Minibinder mutations against a Serratia DUF7716 protein

The target was a DUF7716 domain-containing protein from Serratia.

Target sequence: MEEEIKMITLKLAEVLDNPEGIDWRHALYLPSNKETWNINVLALVMDPDDVDSDEPDADPEEVKKMGYMYVLTMQDVNSVVENIREQKNIISSEELYEALMFYYRNDAFIVV

Starting minibinder sequence: QEIRKIEFFFPALRNEKTPNRYFRFRRKQISKEFRKILESDDPDKVSYRFYYDLLRKIILFFYWYYYYYILPPLQ

Computed backbone of the complex, before any changes:
């Protein structure tokens, strides 16, 4: 019987507000055109295993058809949010976004 | 694609007075990811992308450690 293996679509701000509410085995996808990225962009979250390829950078056909690209695993997203919350008590949505972008671009955690 | 330029484009690590925070944060992250794998009943359900990314993090961890603690004068 078929269940929910489909994409979850929500604003990136919502992902960053509660990444622990998303399956750790899922991945975050954003539009391939990085110029459109901001805290309000629509994100896709889905199982990256939904591919027929063993290539490490293979993406689900649904993601590719929507013009989205792999960004990070949800474990990475959780780690970013946990990390910045360990460094500051009050974190705005924009600060969460900047921490995520810093991690994605630098492969390291932001230091605030 | 794998670029030795990470140190040059990695402002937090370059500007970090004590790179120990980078290593502590990354080590904690790697440890949590290993624990997720160990607790998994079916490693085939963990995506290839996750394993590849974990391996990459481990390799880079030791690369940066070598660069900061073995190459520079540490004593």
């Amino acid at each position: 019987m078929e269940e929910e293996i489909k994409m979850i679509t929500l604003k990136l701000a919502e992902v960053l507000d509660n990444p622990e509410g998303i399956d750790w085995r899922h991945a975050l996808y954003l539009p391939s055109n990085k110029e459109t990225w901001n805290i309000n962009v629509l994100a896709l979250v889905m199982d990256p295993d939904d591919v027929d390829s063993d290539e490490p950078d293979a993406d689900p056909e649904e993601v590719k058809k929507m013009g989205y690209m792999y960004v990070l695993t949800m474990q990475d997203v959780n780690s970013v949010v946990e990390n910045i919350r360990e460094q500051k008590n009050i974190i705005s949505s924009e600060e969460l976004y900047e921490a995520l972008m810093f991690y994605y671009r630098n492969d390291a955690f932001i230091v605030v | 694609q794998e670029i030795r330029k990470i140190e040059f484009f990695f402002p937090a690590l370059r500007n970090e007075k004590t790179p120990n925070r980078y290593f502590r944060f990354r080590r904690k992250q790697i440890s949590k990811e290993f624990r997720k794998i160990l607790e998994s009943d079916d490693p085939d359900k963990v995506s290839y992308r996750f394993y590849y990314d974990l391996l990459r993090k481990i390799i880079l961890f030791f690369y940066w450690y070598y660069y900061y603690y073995i190459l520079p004068p540490l004593q």

All structures and binding outcomes described here were predicted by computer, and none was measured.

Round 1 combined P11E, A12K and F25E, and the variant was predicted to engage the target far less strongly than the starting design. Of the binder's two loop residues, P11 had made no steady contact and A12 had rested on target F102, while F25, in helix 2, had packed against target N83 and F109. With all three charged, the binder could not be placed reliably, and no single mutation could be blamed.

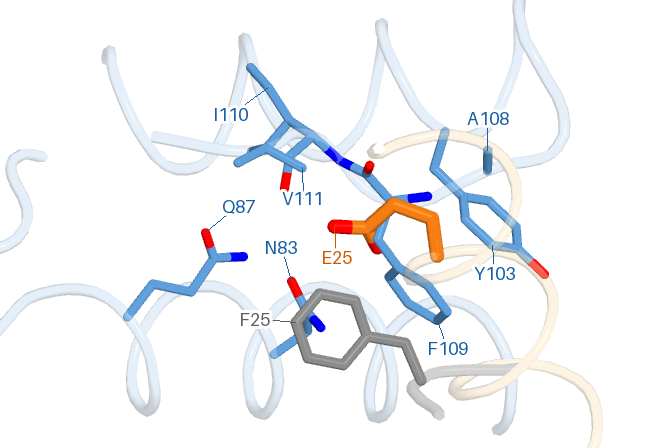
F25E overlaid on the earlier pose, with the old side chain gray, the new one orange and target residues, including N83, Q87 and F109, blue. Only one of the repeated predictions is pictured each time, with dashes for its possible hydrogen bonds; the description keeps to bonds found in a majority of the models.

Bearing S47N, Y48F and R56K in round 2, the binder was expected to bind much more weakly than the starting design, still the incumbent. Its loop residue S47 had lain against target P48 and D49. In helix 3, Y48 had grazed target D49 and R56 had formed a salt bridge with target D107. The variant had no dependable pose, so crowding in the loop and a weakened bridge both remained possible causes.

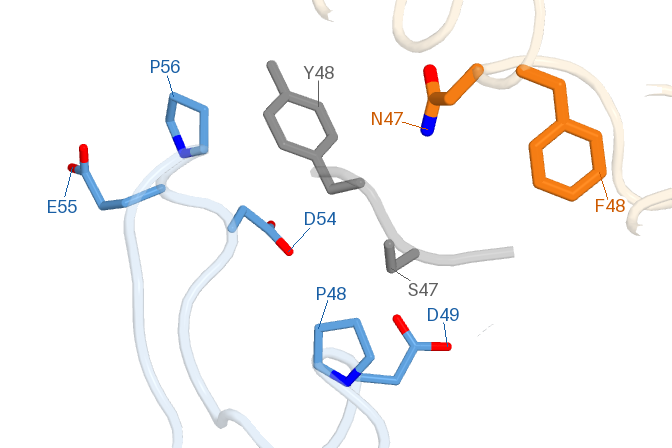
S47N and Y48F overlaid on the earlier pose, near target P48, D49 and P56.

R49I, in round 3, was worth a look because it severely impaired predicted binding. From helix 3, the arginine had hydrogen-bonded to the backbone of target D57 and A58, packed against D57 and Y70, and paired with D59. Isoleucine has neither the charge nor the hydrogen-bond donors to hold that acidic target loop, which probably explained why no convincing complex emerged.

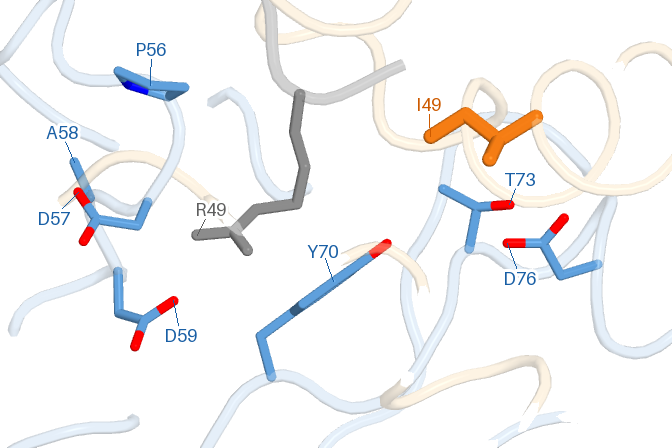
R49I overlaid on the earlier pose, with target D57, A58, D59 and Y70.

The Y52R variant of round 4 was modelled to engage the target more strongly than the incumbent did. The tyrosine in helix 3 had leaned on target P56, whereas the arginine made a salt bridge with target D57. A second positive charge beside binder R49 apparently suited this acidic loop better than a ring against proline. Y52R was carried forward.

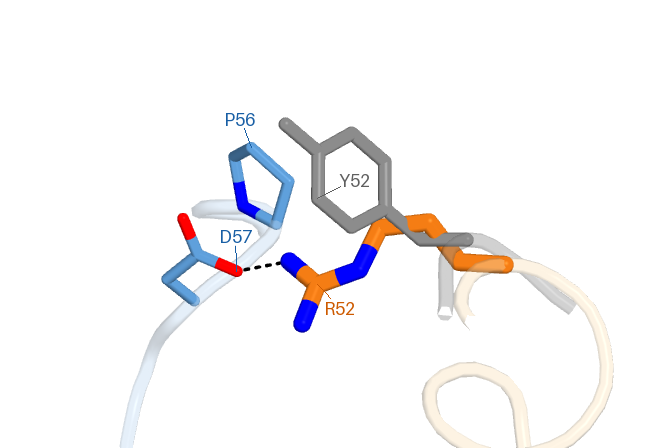
Y52R beside target P56 and D57.

With K36G in round 5, the binder was predicted to bind far less strongly than the new incumbent. The lysine in helix 2 had packed against target W24 and Q75, and the glycine variant could not be positioned with confidence. Glycine removes the hydrocarbon stretch that lets lysine lie against an aromatic ring, and it also tends to destabilize helices. Either effect could have contributed.

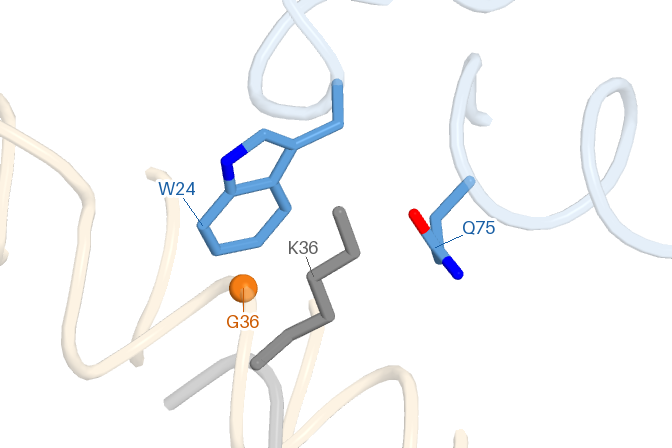
K36G overlaid on the earlier pose, with target W24 and Q75.

Round 6 tried R26Q, notable because it sharply reduced computed binding. This helix 2 arginine had hydrogen-bonded to target Y103 and held target D107 through both a backbone hydrogen bond and a salt bridge. Glutamine only brushed target F109, and binder Q29 also lost its hydrogen bond to target Y103. Binder F25, K28 and K36 gained contacts with target E86, E82 and Q75, respectively, but these seemed a poor substitute for arginine's reach and charge.

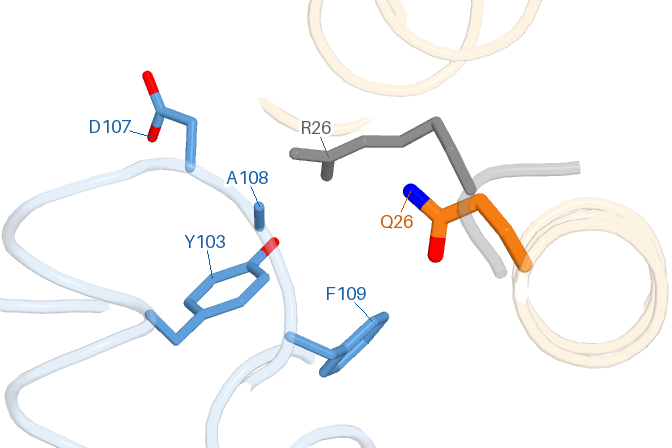
R26Q among target Y103, D107, A108 and F109.

In round 7, the S47W variant was predicted to engage the target much less strongly than the incumbent. The small serine in the binder's loop had sat against target P48, and with tryptophan there was no trustworthy bound arrangement. The two chains may approach too closely here to admit a large ring system.

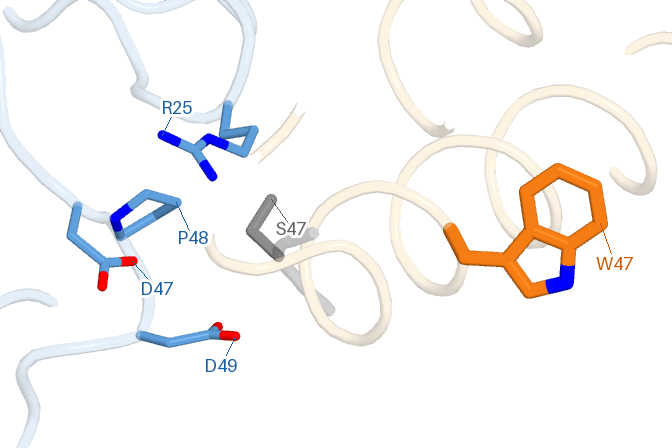
S47W overlaid on the earlier pose, near target R25, D47, P48 and D49.

Carrying V46Y in round 8, the binder was expected to bind far more weakly. Valine, in the same binder loop, had packed against target W24. Tyrosine can stack with tryptophan in principle, but this variant found no reliable pose, suggesting that its longer side chain and polar tip did not fit the space.

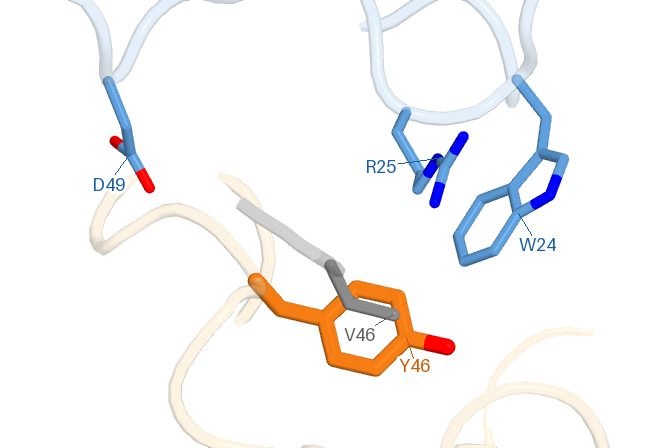
V46Y overlaid on the earlier pose, beside target W24, R25 and D49.

S47M, in round 9, deserved attention because it greatly weakened modelled binding. It replaced the binder serine that had touched target P48, and again the complex could not be modelled confidently. Flexible methionine thus fared like rigid tryptophan, strengthening the inference that this loop position needed a small residue. Round 2, which included S47N, fitted that reading without proving it.

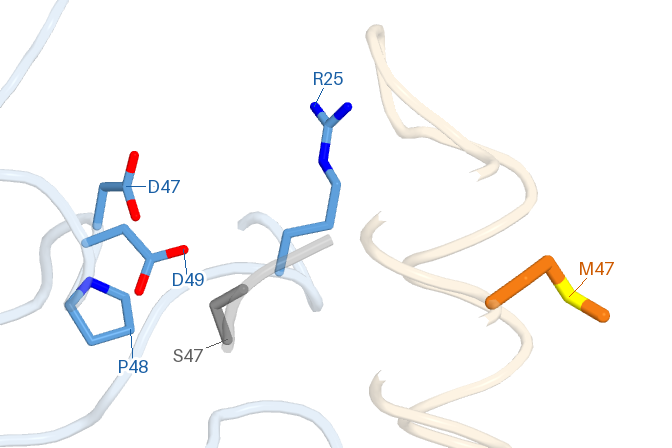
S47M overlaid on the earlier pose, with target R25, D47, P48 and D49.

The R56K variant of round 10 was computed to engage the target less strongly than the incumbent. Arginine had reached from helix 3 to pair with target D107, but lysine made no lasting contact, and new packing between binder F25 and target E86 did not compensate. Since the charge was unchanged, arginine's length and broad guanidinium group probably mattered. The loss was smaller than in round 2, hinting that the other mutations there had also contributed, although the parent design differed.

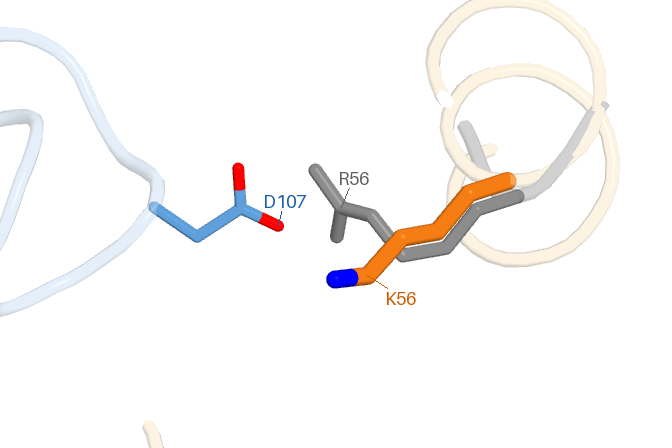
R56K next to target D107.

Bearing Q29R in round 11, the binder was predicted to bind much less strongly. The glutamine in helix 2 had hydrogen-bonded to target D76 and Y103 while fitting against S79 and F109. Although arginine complemented the charge of target D76, no credible pose resulted. It may have been too large for the site, or too close to the binder's own positive residues.

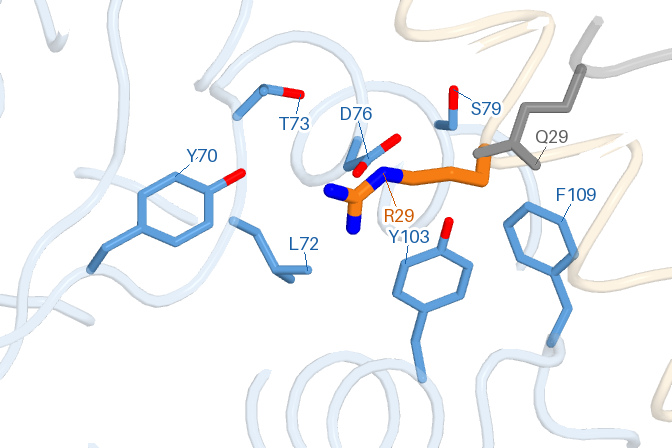
Q29R overlaid on the earlier pose, among target D76, S79, Y103 and F109.

Q29E, in round 12, was worth a look because it improved predicted binding. Glutamate kept the hydrogen bond to target Y103 and packed against both Y103 and F109, but gave up the contact with S79 and the hydrogen bond to D76, now a neighbouring like charge. Elsewhere, binder R49 gained a salt bridge with target D57, and binder R26 lost its hydrogen bond to target Y103. Keeping glutamine's size plausibly preserved a fit that arginine could not, though these mixed changes did not fully explain the gain. Q29E joined Y52R in the incumbent.

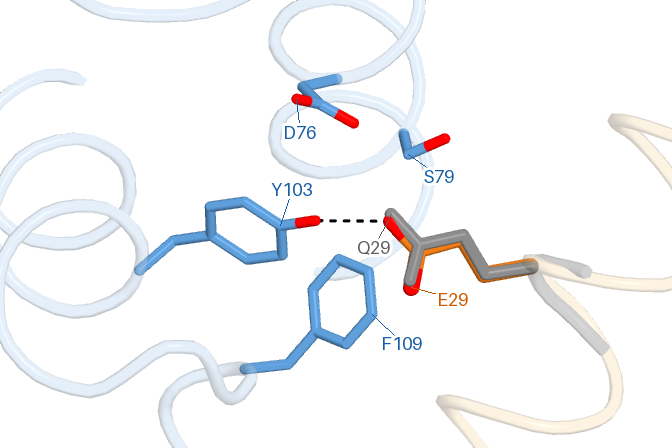
Q29E with target D76, S79, Y103 and F109.

In round 13, the F9K variant was modelled to engage the target about as strongly as the incumbent. Phenylalanine in helix 1 had scarcely reached target N106, whereas lysine lay against both N106 and D107. Binder K57 gained a hydrogen bond to target Y103, while binder D53 lost one to target Y70. These changes may have cancelled out, and the mutation was not kept.

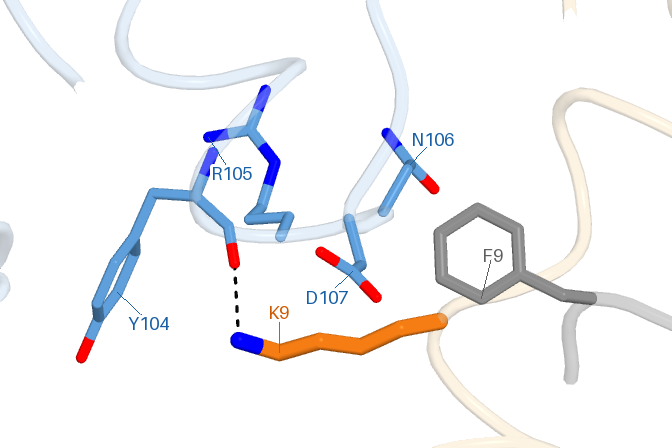
F9K near target N106 and D107, with the old binder overlaid on the new pose.

With F25D in round 14, the binder was expected to bind with roughly unchanged strength. The ring in helix 2 had packed against target N83, Q87 and F109. Aspartate still touched F109 and hydrogen-bonded to N83, perhaps offsetting the lost packing. An aromatic residue therefore seemed dispensable here, which cautioned against blaming round 1 on F25E alone. The incumbent retained F25.

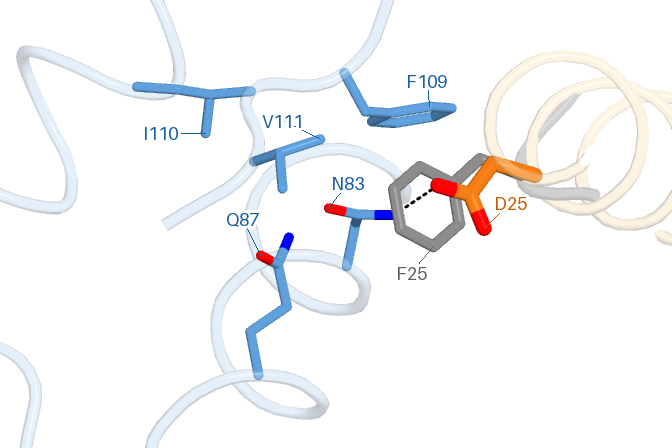
F25D beside target N83, Q87 and F109.

Round 15 made K57F, instructive because it cut computed binding steeply. The lysine in helix 3 had formed a salt bridge with target D76, and the phenylalanine variant had no well-defined pose. Binder E29, E33 and D53 also lay near that target aspartate, so the lysine may have been balancing a cluster of negative charges, which a neutral ring could not do.

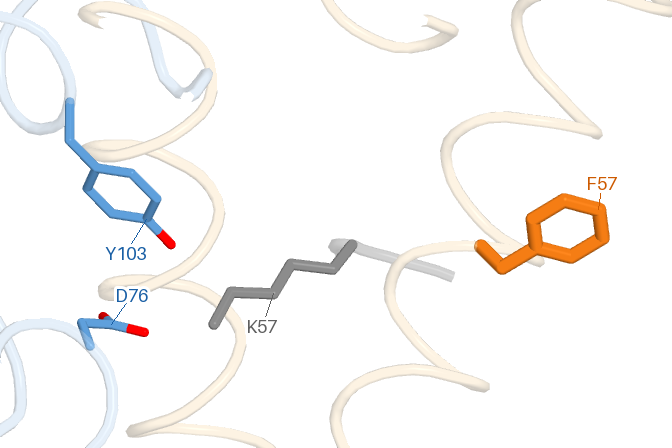
K57F overlaid on the earlier pose, with target D76 and Y103.

Round 16 combined E33D, S40E and V46I, and the variant was predicted to engage the target more strongly than the incumbent. In helix 2, the shorter D33 hydrogen-bonded to target Q75 where glutamate had only packed, though it remained near the like charge of target D76. In the binder's loop, S40 had skimmed target W24, whereas E40 formed a salt bridge with target R25. Binder I46 kept valine's packing against target W24.

Binder R49 also gained contact with target P48, and binder D53 lost its hydrogen bond to target Y70. The new polar contacts offered a plausible reason for the improvement, but none of the mutations was tested alone. All three were carried forward.

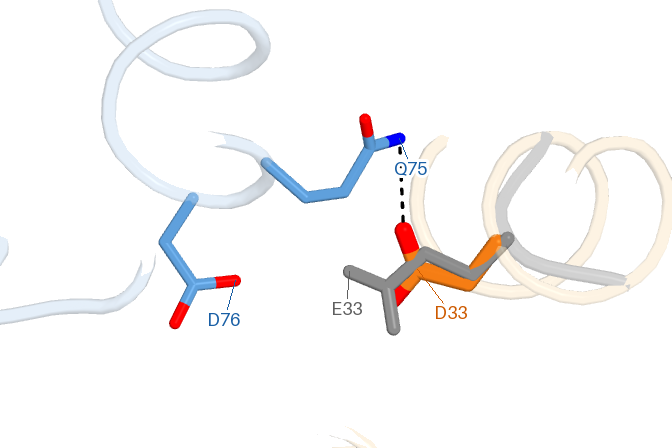
E33D beside target Q75 and D76.

Bearing L60K in round 17, the binder was computed to bind about as strongly as the updated incumbent. Leucine in helix 3 had made only glancing contact with target D107, while lysine packed against it and formed a salt bridge. Binder D53 also regained its hydrogen bond to target Y70. Binder R26 and R56 already paired with target D107, so another positive partner may have been redundant. L60K was not adopted.

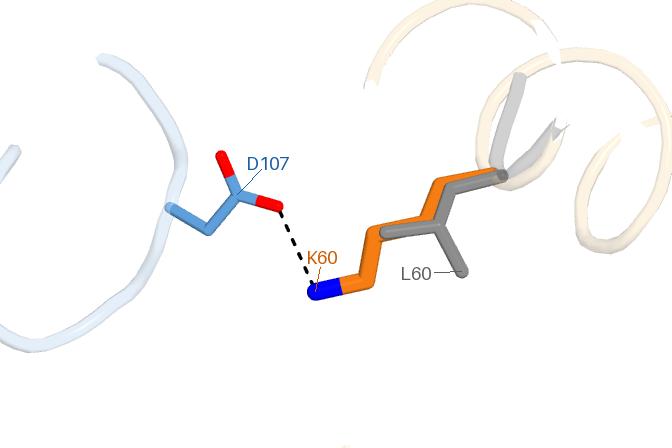
L60K next to target D107.

A12S, in round 18, was of interest because it left predicted binding essentially where it was. In the incumbent, this loop alanine had no consistent contact, whereas serine settled against target N106. As with F9K, extra contact at that part of the target seemed to add little, and the alanine stayed.

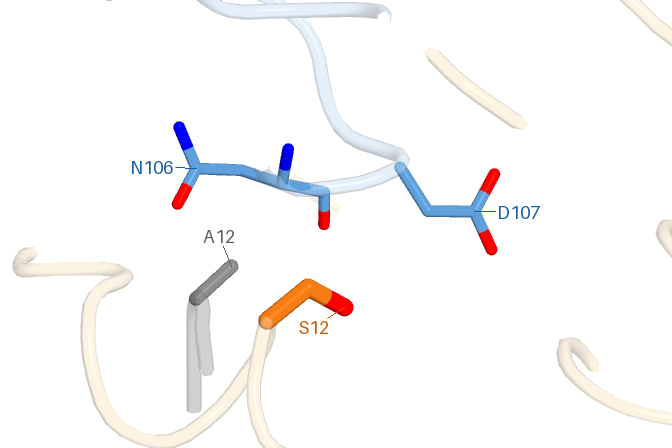
A12S near target N106 and D107, with the old binder overlaid on the new pose.

The best design was the one from round 16, carrying Q29E, E33D, S40E, V46I and Y52R. It was predicted to bind far more strongly than the starting design, and its interface was modelled with confidence.

Final sequence: QEIRKIEFFFPALRNEKTPNRYFRFRRKEISKDFRKILEEDDPDKISYRFYRDLLRKIILFFYWYYYYYILPPLQ

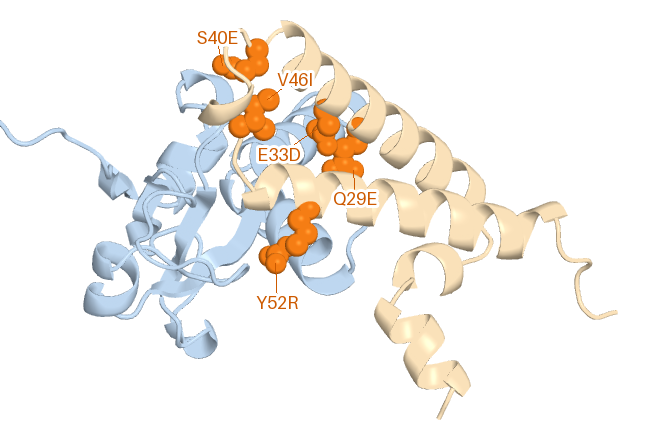
The whole final complex, with the target pale blue, the binder pale orange and side chains that differ from the start as orange spheres.

Overall, the predictions favored a binder whose helices 2 and 3 presented positive side chains to the target's aspartates. That meant arginine at binder positions 49 and 52 for the target loop holding D57 and D59, arginine at 26 and 56 for target D107, and lysine at 57 for target D76. Fit appeared to matter as well as charge, since binder position 29, against target Y103 and F109, did best with glutamate despite the nearby aspartate. Around target W24, R25, P48 and Q75, the predictions favored binder K36 and a small residue at 47, along with D33, E40 and the aliphatic I46, which were supported only as a set.

The changes to avoid, by the same predictions, were bulky residues at binder position 47, tyrosine at 46, glycine at 36, arginine at 29, lysine at 56, and removal of the positive side chains at 26, 49 or 57. Binder positions 9, 12, 25 and 60 each tolerated the single mutation tried there, but their new contacts brought no clear gain in predicted binding.